Student: The target is Immunity protein 50, with this sequence: MQVTEVLDALAALYRACDHPDVVEVSRYGRDTKPGGQSPPGVKLTYQSGSSALLSATSEPRPVPAPVSLPAEMPPPTRRAIRMLVFTTQLLDFARPPIFKGWETCDLPGVWLSPSALRINCADGATVYLHVTVASGASREPETDPYPDYRFPKGSAPGLR

The starting design is a 64-residue minibinder: SEKELRELFEKHPDIFISKKAELVKNDNPDFKISDEDLRKFTRKHLSANLEVFADFFEKVLKEQ

This is the structural model for those sequences.
């Protein structure tokens, strides 16, 4: 499975779960337009105007050990780590049959933790997605603005 | 365009690198990293992903 197909699947899941704080799901990178040079990725834009992204990266050497996510959902002021937690929760909920596993790890240098999502595809491919904040906002909610949000059952193909 | 974004970044790289590094530090307050290493990573990441950071560049310029 190509990394662009993994990103397209993630984008579809983000759109289907329709979280009220997510105002835009954007696929970007060299696969999305003629002459593009950026690595492929997916960006979430939030109601505050801030954004975070998952971007394709090469397989790290040595292959990193898994690292745990925070036990609690991080506040909206921590958009990158919050995106990792949300994405993991979405995958745990949807369990798309094209993926057989997902885990978080650190890229080389280990100064950002966790810094990547590793997806093991059902066909045996493994992709690495680097997480980062893309843009900040002058005002972010300090707490979860949608504490009652639940994944809709129709957003997860594996629940049908 | 990507060429226009590259020219903008190359003209005033420090204001963009400093702001992006600040956002990354805020996201990882407990993780220790040298300012030098963070700036090197940030420069490399911005220059490789100019188009996706277009909104970021625009916001930083408005703050100047």
């Amino acid at each position: 499975m190509q990394v662009t197909e993994v990103l397209d699947a993630l984008a579809a899941l983000y759109r289907a779960c329709d979280h009220p704080d997510v105002v835009e799901v954007s696929r970007y990178g060299r696969d999305t337009k003629p002459g593009g040079q950026s690595p492929p990725g997916v960006k979430l834009t939030y109601q505050s105007g801030s954004s975070a992204l998952l971007s394709a990266t090469s397989e790290p050497r040595p292959v990193p050990a898994p690292v745990s996510l925070p036990a609690e959902m991080p506040p909206p002021t921590r958009r990158a780590i919050r995106m990792l937690v949300f994405t993991t929760q979405l995958l745990d909920f949807a369990r798309p049959p094209i993926f057989k596993g997902w885990e978080t790890c650190d890229l080389p240098g280990v100064w950002l933790s966790p810094s990547a999502l590793r997806i093991n595809c059902a066909d045996g491919a493994t992709v690495y997605l680097h997480v980062t904040v893309a843009s900040g906002a002058s005002r972010e909610p300090e707490t979860d603005p949608y504490p009652d949000y639940r994944f809709p059952k129709g957003s997860a193909p594996g629940l049908r | 365009s990507e060429k226009e974004l590259r020219e903008l970044f190359e003209k005033h790289p420090d204001i963009f690198i400093s702001k992006k590094a600040e956002l990354v530090k805020n996201d990882n307050p407990d993780f220790k990293i040298s300012d030098e290493d963070l700036r090197k990573f940030t420069r490399k990441h911005l220059s490789a992903n100019l188009e996706v950071f277009a909104d970021f560049f625009e916001k930083v310029l408005k703050e100047q």

How does it sit on the target?

Tutor: Every structure and outcome here comes from computation, with nothing measured. From the binder's helix 2, K20 and L23 meet the strand around target V133, while D27 hydrogen-bonds to the backbone of target R79, A80 and I81. Binder F31, I33 and F41 gather around target W111. Further along, binder E51 pairs with target K33, and binder V52, F53 and K59 lie against the target's strands.

Student: What do E2L in helix 1 and N49F in helix 3 do together?

Tutor: The variant ranks far lower than the start, which remains the incumbent, our best design so far. Binder E2 originally rests against target Q37, and N49 grazes target S38, P39 and S55. With both hydrophobic replacements no reliable pose emerges, and neither can be blamed alone.

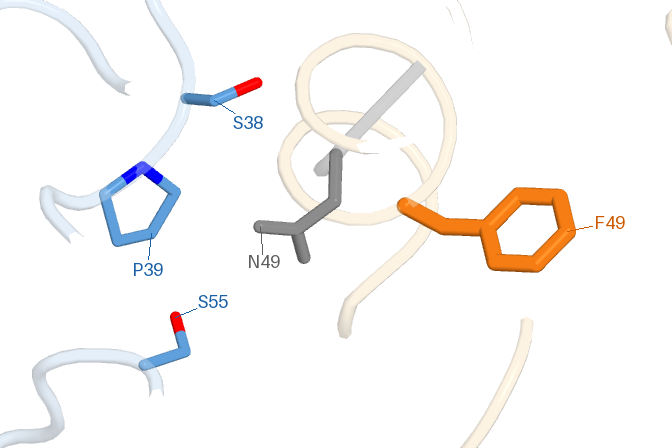
N49F is overlaid on the earlier pose near target S38, P39 and S55, with the old side chain gray, the new orange and the target blue. In every panel, a dashed line is a polar contact in that particular model; some don't hold up in repeat predictions, and the text doesn't count them.

Student: And the loop change E51Y?

Tutor: It ranks lower. The glutamate forms a salt bridge with target K33, which neutral tyrosine cannot replace. The pose becomes uncertain, suggesting that the charge pair helps position the binder.

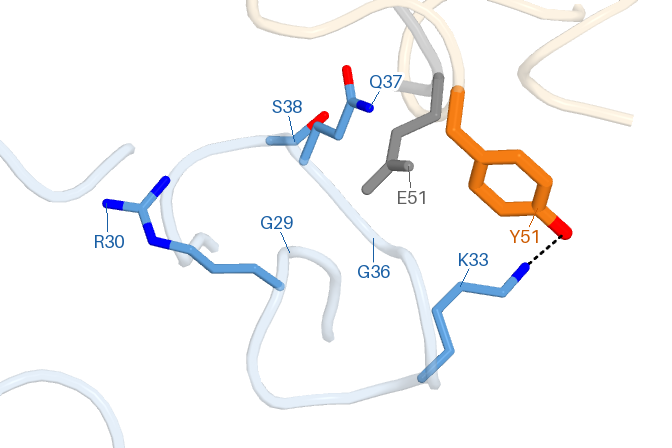
E51Y is shown with target R30, K33 and Q37.

Student: What about E51R with L23R?

Tutor: That pair ranks far lower and has no dependable pose. One arginine may repel target K33, while the other replaces a leucine lying against target V133 and G136. Either could be costly.

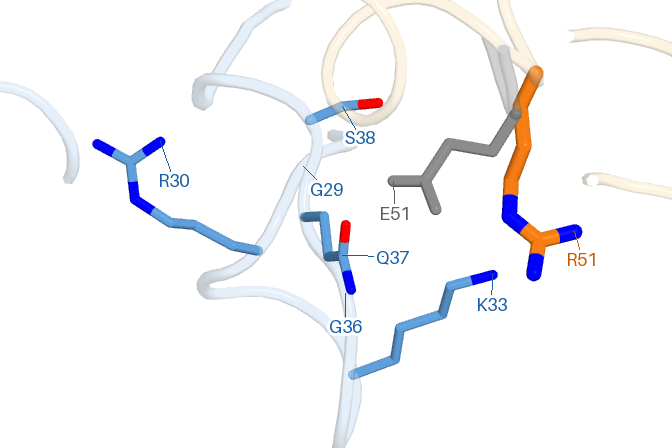
E51R is overlaid on the earlier pose near target R30 and K33.

Student: How does F31W fare, in the loop after helix 2?

Tutor: It ranks lower. Phenylalanine touches target W111, L112 and S113, whereas tryptophan keeps only W111. The larger ring seems to fit this target loop less well.

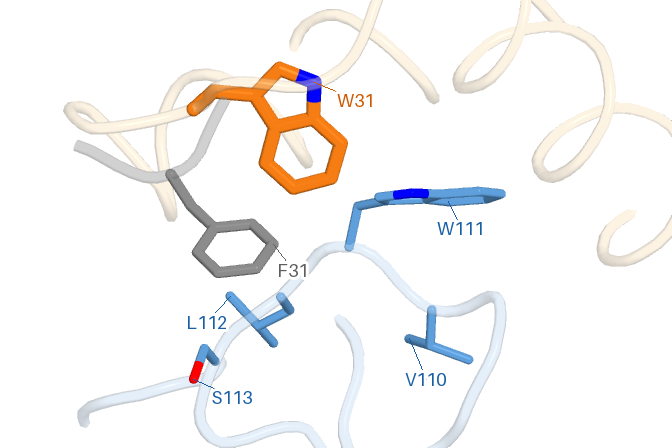
F31W appears beside target W111, L112 and S113.

Student: What happens with K20H and N28S?

Tutor: This variant ranks higher and becomes the incumbent. Histidine keeps the hydrogen bond to the target's V133 backbone but loses the one to T132. Serine stays against target L112 without asparagine's bond to the S113 backbone. Binder F53 also gains contact with target L53. These contacts don't readily explain the gain, and neither change can take sole credit.

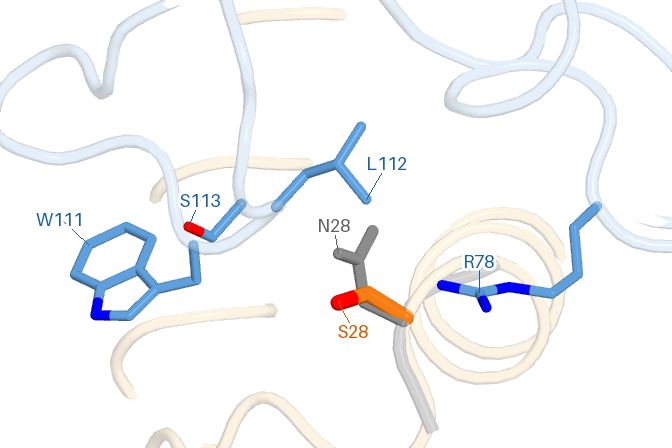
N28S is drawn with target R78, L112 and S113.

Student: On that background, what does I33E do?

Tutor: The design ranks lower. Both loop residues touch target W111, but a charged carboxylate is probably a poorer partner for the indole ring than isoleucine's hydrocarbon.

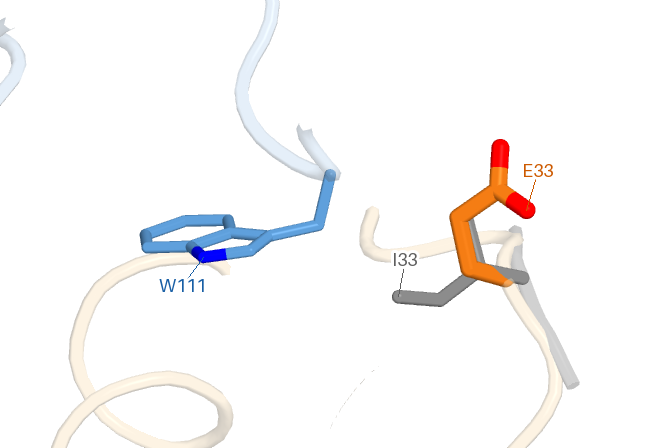
I33E sits beside target W111.

Student: And F53Q, in the loop before helix 4?

Tutor: It ranks far higher and is carried forward. Phenylalanine leans on target L53 and A134; glutamine keeps the A134 contact and adds a hydrogen bond to its backbone. Binder H20 now bonds to that backbone too, and binder V52 reaches target K43, although D27 and S28 give up some contacts. The strand apparently offers free backbone groups that an amide can satisfy and a phenyl ring cannot.

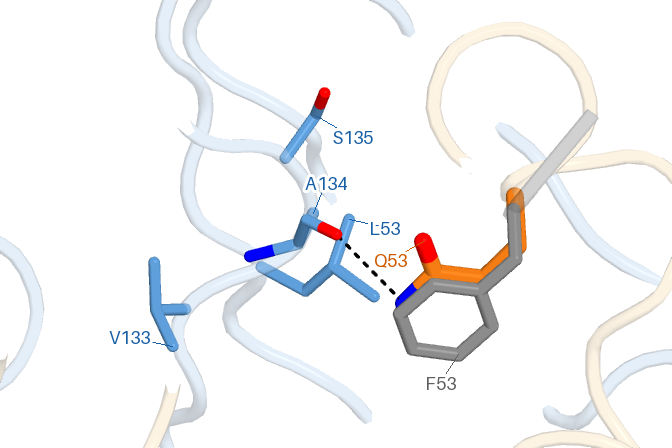
F53Q is shown with target L53, V133 and A134.

Student: What comes of K59Y in helix 4?

Tutor: It ranks far lower. Lysine hydrogen-bonds to target S135 and the backbones of G49 and G136. Tyrosine leaves the binder without a clear placement, probably because its rigid ring and single hydroxyl cannot serve the same partners.

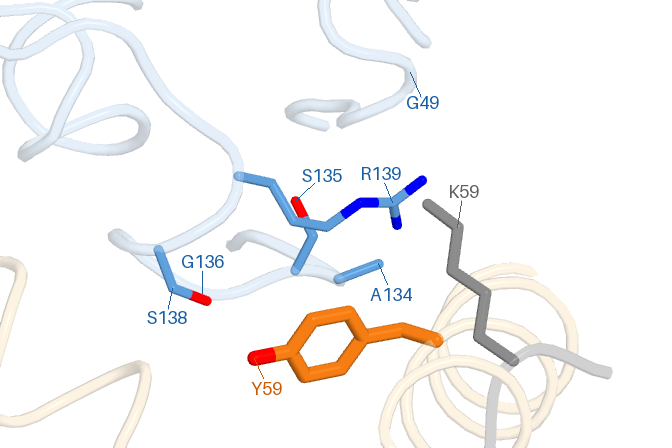
K59Y appears with target G49, S135 and G136.

Student: How about S28D with D55L?

Tutor: Together they rank far lower, with no reliable pose. Binder S28 only skims target R78 and L112, while D55, in helix 4, hydrogen-bonds to target S135. Leucine cannot make that bond, though the loop's added charge may also matter.

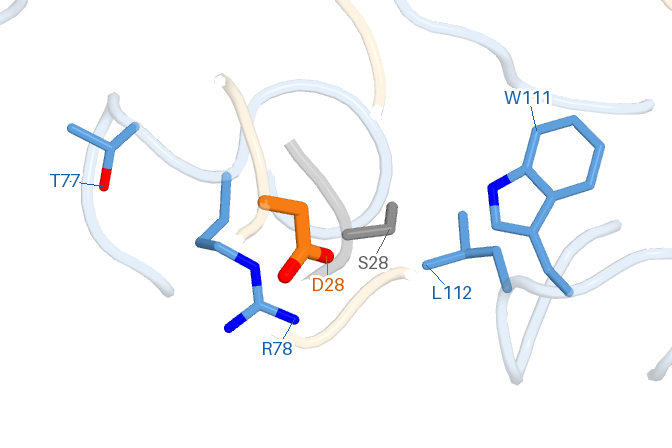
S28D is overlaid on the earlier pose near target R78 and L112.

Student: What do V24I and D27E do in helix 2?

Tutor: The variant ranks far lower. Valine brushes target V133, while isoleucine finds no consistent partner. Glutamate keeps aspartate's bonds to the target's R79 and A80 backbone, but loses the V133 contact and its own backbone's bond to R78. Binder Q53 also loses its bond to target A134. The larger side chains may nudge the binder out of register.

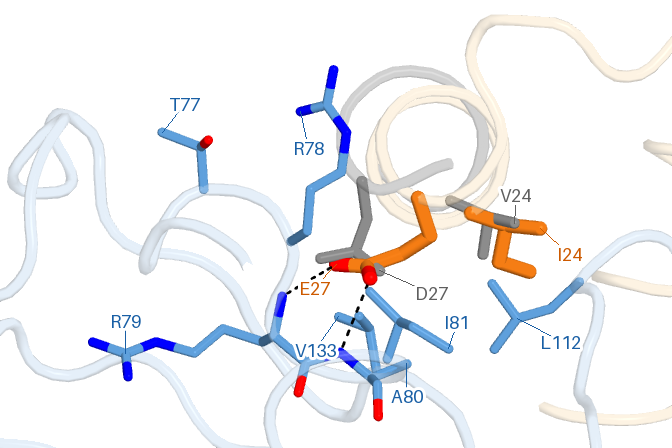
D27E and V24I are shown with target R78, R79, A80 and V133.

Student: And V24I paired with I33V?

Tutor: This also ranks far lower. Both new residues touch target W111, but binder H20 loses its bond to target A134, and binder D27 its packing against target R79. V24I is common to both variants, making it a suspect, though it is never isolated.

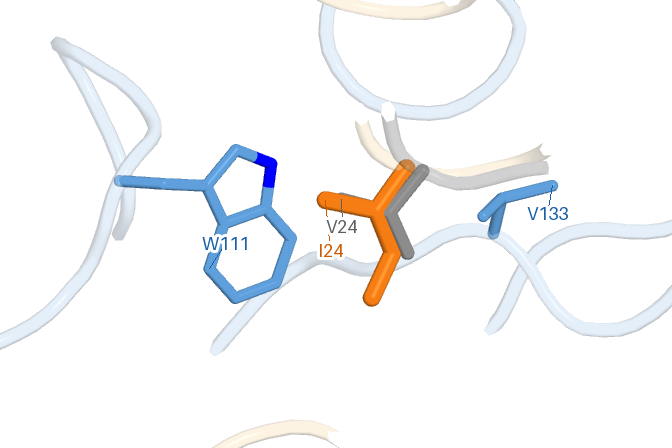
V24I is drawn with target W111 and V133.

Student: What about E2N with D27N?

Tutor: They rank far lower. Binder N2 scarcely reaches target Q37. N27 keeps the V133 contact and R79 backbone bond on the target, but loses the bonds to R78 and A80. Binder D55 also trades target S135 for a salt bridge with K43. Aspartate's charge plausibly suits the backbone NH groups at the start of the target helix better than a neutral amide does.

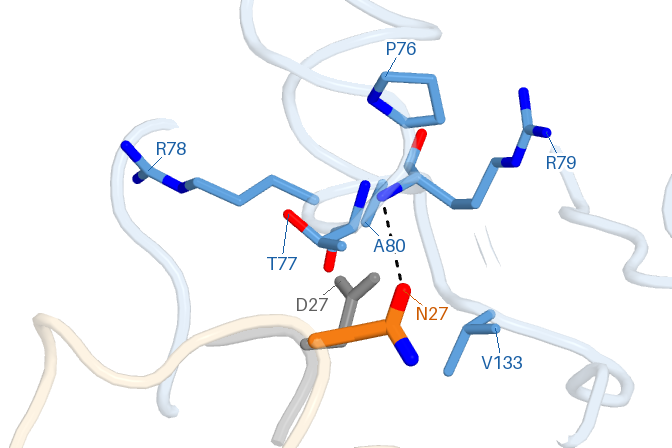
D27N appears beside target R78, R79 and A80.

Student: How do D27W and A48T fare?

Tutor: They rank far lower, and the pose is unresolved. Tryptophan removes the carboxylate that caps that target helix. In binder helix 3, A48 bonds through its backbone to target S38, which branched threonine might disturb. Their effects cannot be separated.

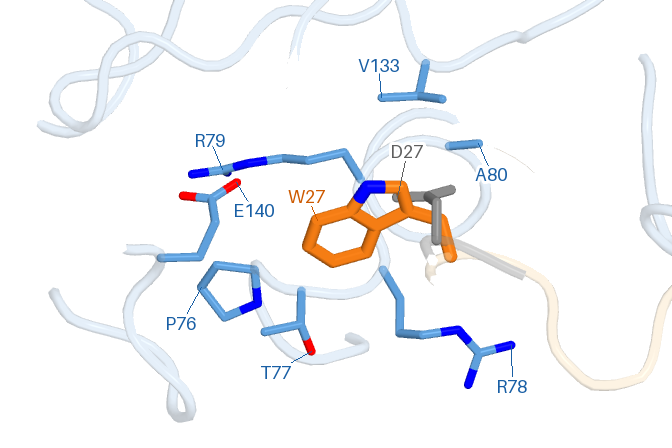
D27W is overlaid on the earlier pose near target R78, R79 and A80.

Student: And F41I in helix 3 with F56L in helix 4?

Tutor: That combination ranks lower. Position 41 still meets target W111, and position 56 remains marginal near target A134. Elsewhere, binder H20 and D27 lose bonds to target A134 and R78 respectively, and binder L23 leaves target V133. Smaller side chains may alter how helix 2 is supported.

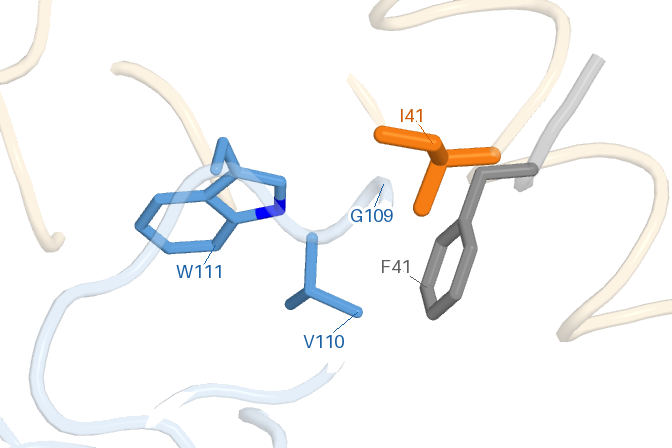
F41I is shown with target V110 and W111.

Student: What happens with V24F and I33Y?

Tutor: The variant ranks far lower, with no trustworthy placement. Valine lightly touches target V133 and isoleucine rests on target W111, so two aromatic replacements may overcrowd this region.

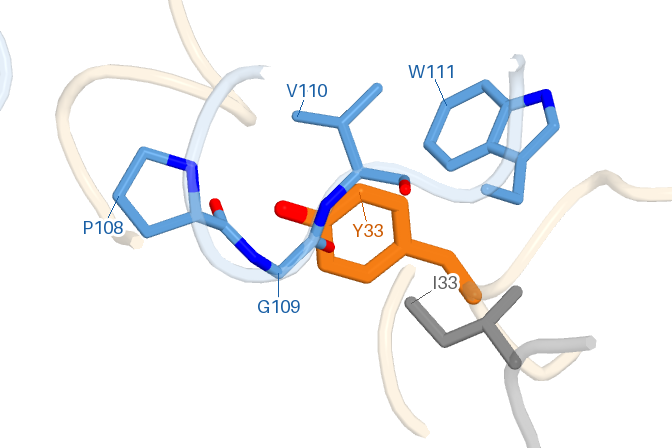
I33Y is overlaid on the earlier pose near target V110 and W111.

Student: And V24A with the loop change D30S?

Tutor: These rank far lower too, again without a settled pose. Binder V24 and D30 only graze target V133 and R78 respectively, so the direct contacts don't explain so large a drop.

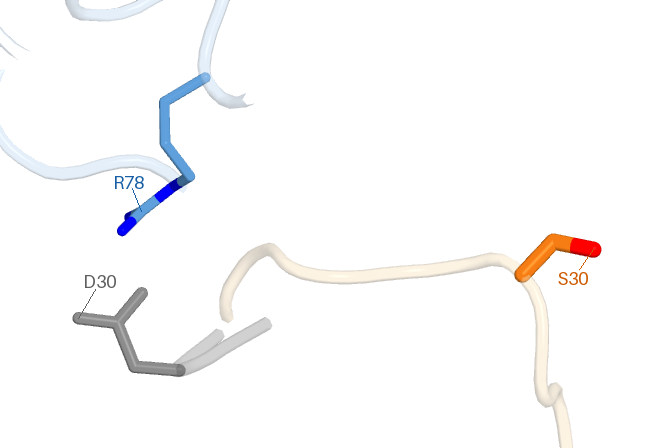
D30S is overlaid on the earlier pose beside target R78.

Student: What does L38W do in helix 3?

Tutor: It ranks far lower. Leucine has no consistent target contact here, while tryptophan reaches target W111. However, binder H20 and Q53 both lose their bonds to the target's A134 backbone. The added bulk seems to gain packing at the expense of alignment along the strand.

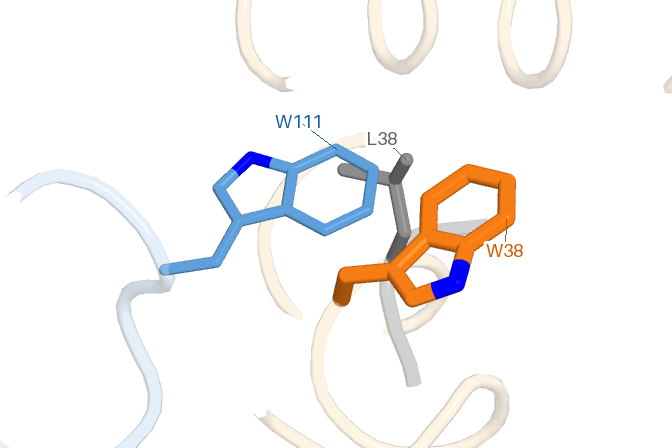
L38W is drawn beside target W111.

Student: How about F31M with F41Y?

Tutor: This pair ranks higher and gives the new incumbent. Both positions keep their contact with target W111, and tyrosine also reaches target H130. Flexible methionine may settle around the indole while tyrosine extends the patch, but the gain belongs to the pair.

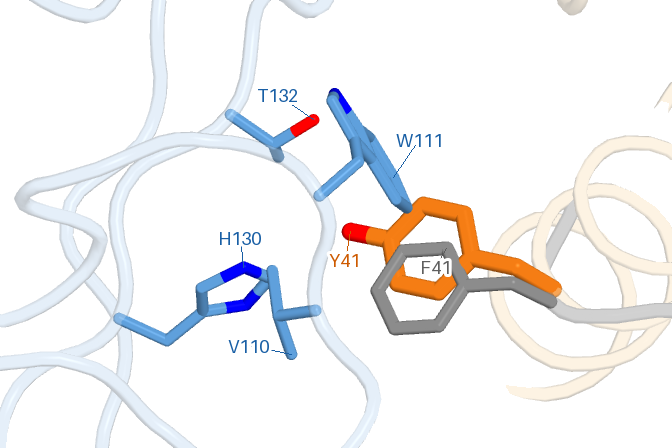
F41Y appears with target W111, H130 and T132.

Student: And D55S?

Tutor: It ranks lower. Aspartate hydrogen-bonds to target S135, which serine hardly reaches. Binder K59 loses its own bond to S135, and binder L38 loses the contact it now has with target W111. The aspartate may help hold the lysine in place.

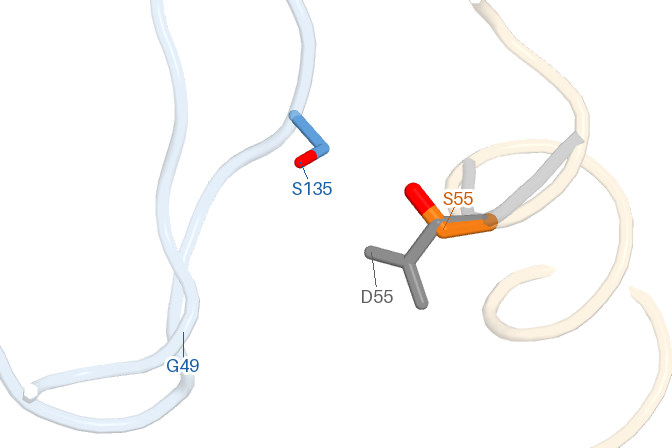
D55S is shown with target G49 and S135.

Student: Which design comes out best overall?

Tutor: The one carrying K20H, N28S, F31M, F41Y and F53Q, which ranks far higher than the start and has a confidently predicted interface: SEKELRELFEKHPDIFISKHAELVKNDSPDMKISDEDLRKYTRKHLSANLEVQADFFEKVLKEQ

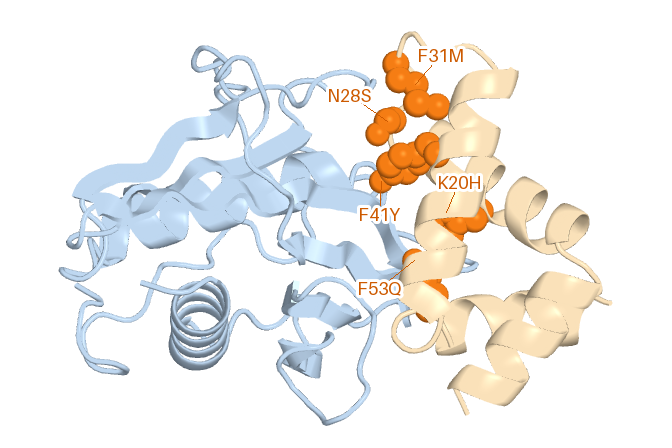
The whole final complex shows the target in pale blue and the binder in pale orange, with side chains that differ from the start as orange spheres.

Student: So what does this target want from a binder?

Tutor: The predictions favor polar side chains matched to its exposed backbone. Binder H20 and Q53 bond to the strand at target V133 and A134, and the short, charged D27 caps the helix at target R79 and A80. Binder K59 reaches target G49 and G136 and, together with D55, holds target S135.

They also favor fitted hydrophobic packing: binder V24, M31, I33, L38 and Y41 around target W111, binder L23 on target V133, and binder V52 against target Y28 and L53. An acid at binder position 51 suits target K33.

They disfavor tryptophan at binder positions 31 and 38, an acid at 33, and removing the charges at 51, 55 or 59. Variants that replace V24 or D27 all rank far lower, though each carries a second change. Above all, avoid bulk that disrupts the hydrogen bonds to the target's backbone, since predicted binding can fall even as new contacts appear.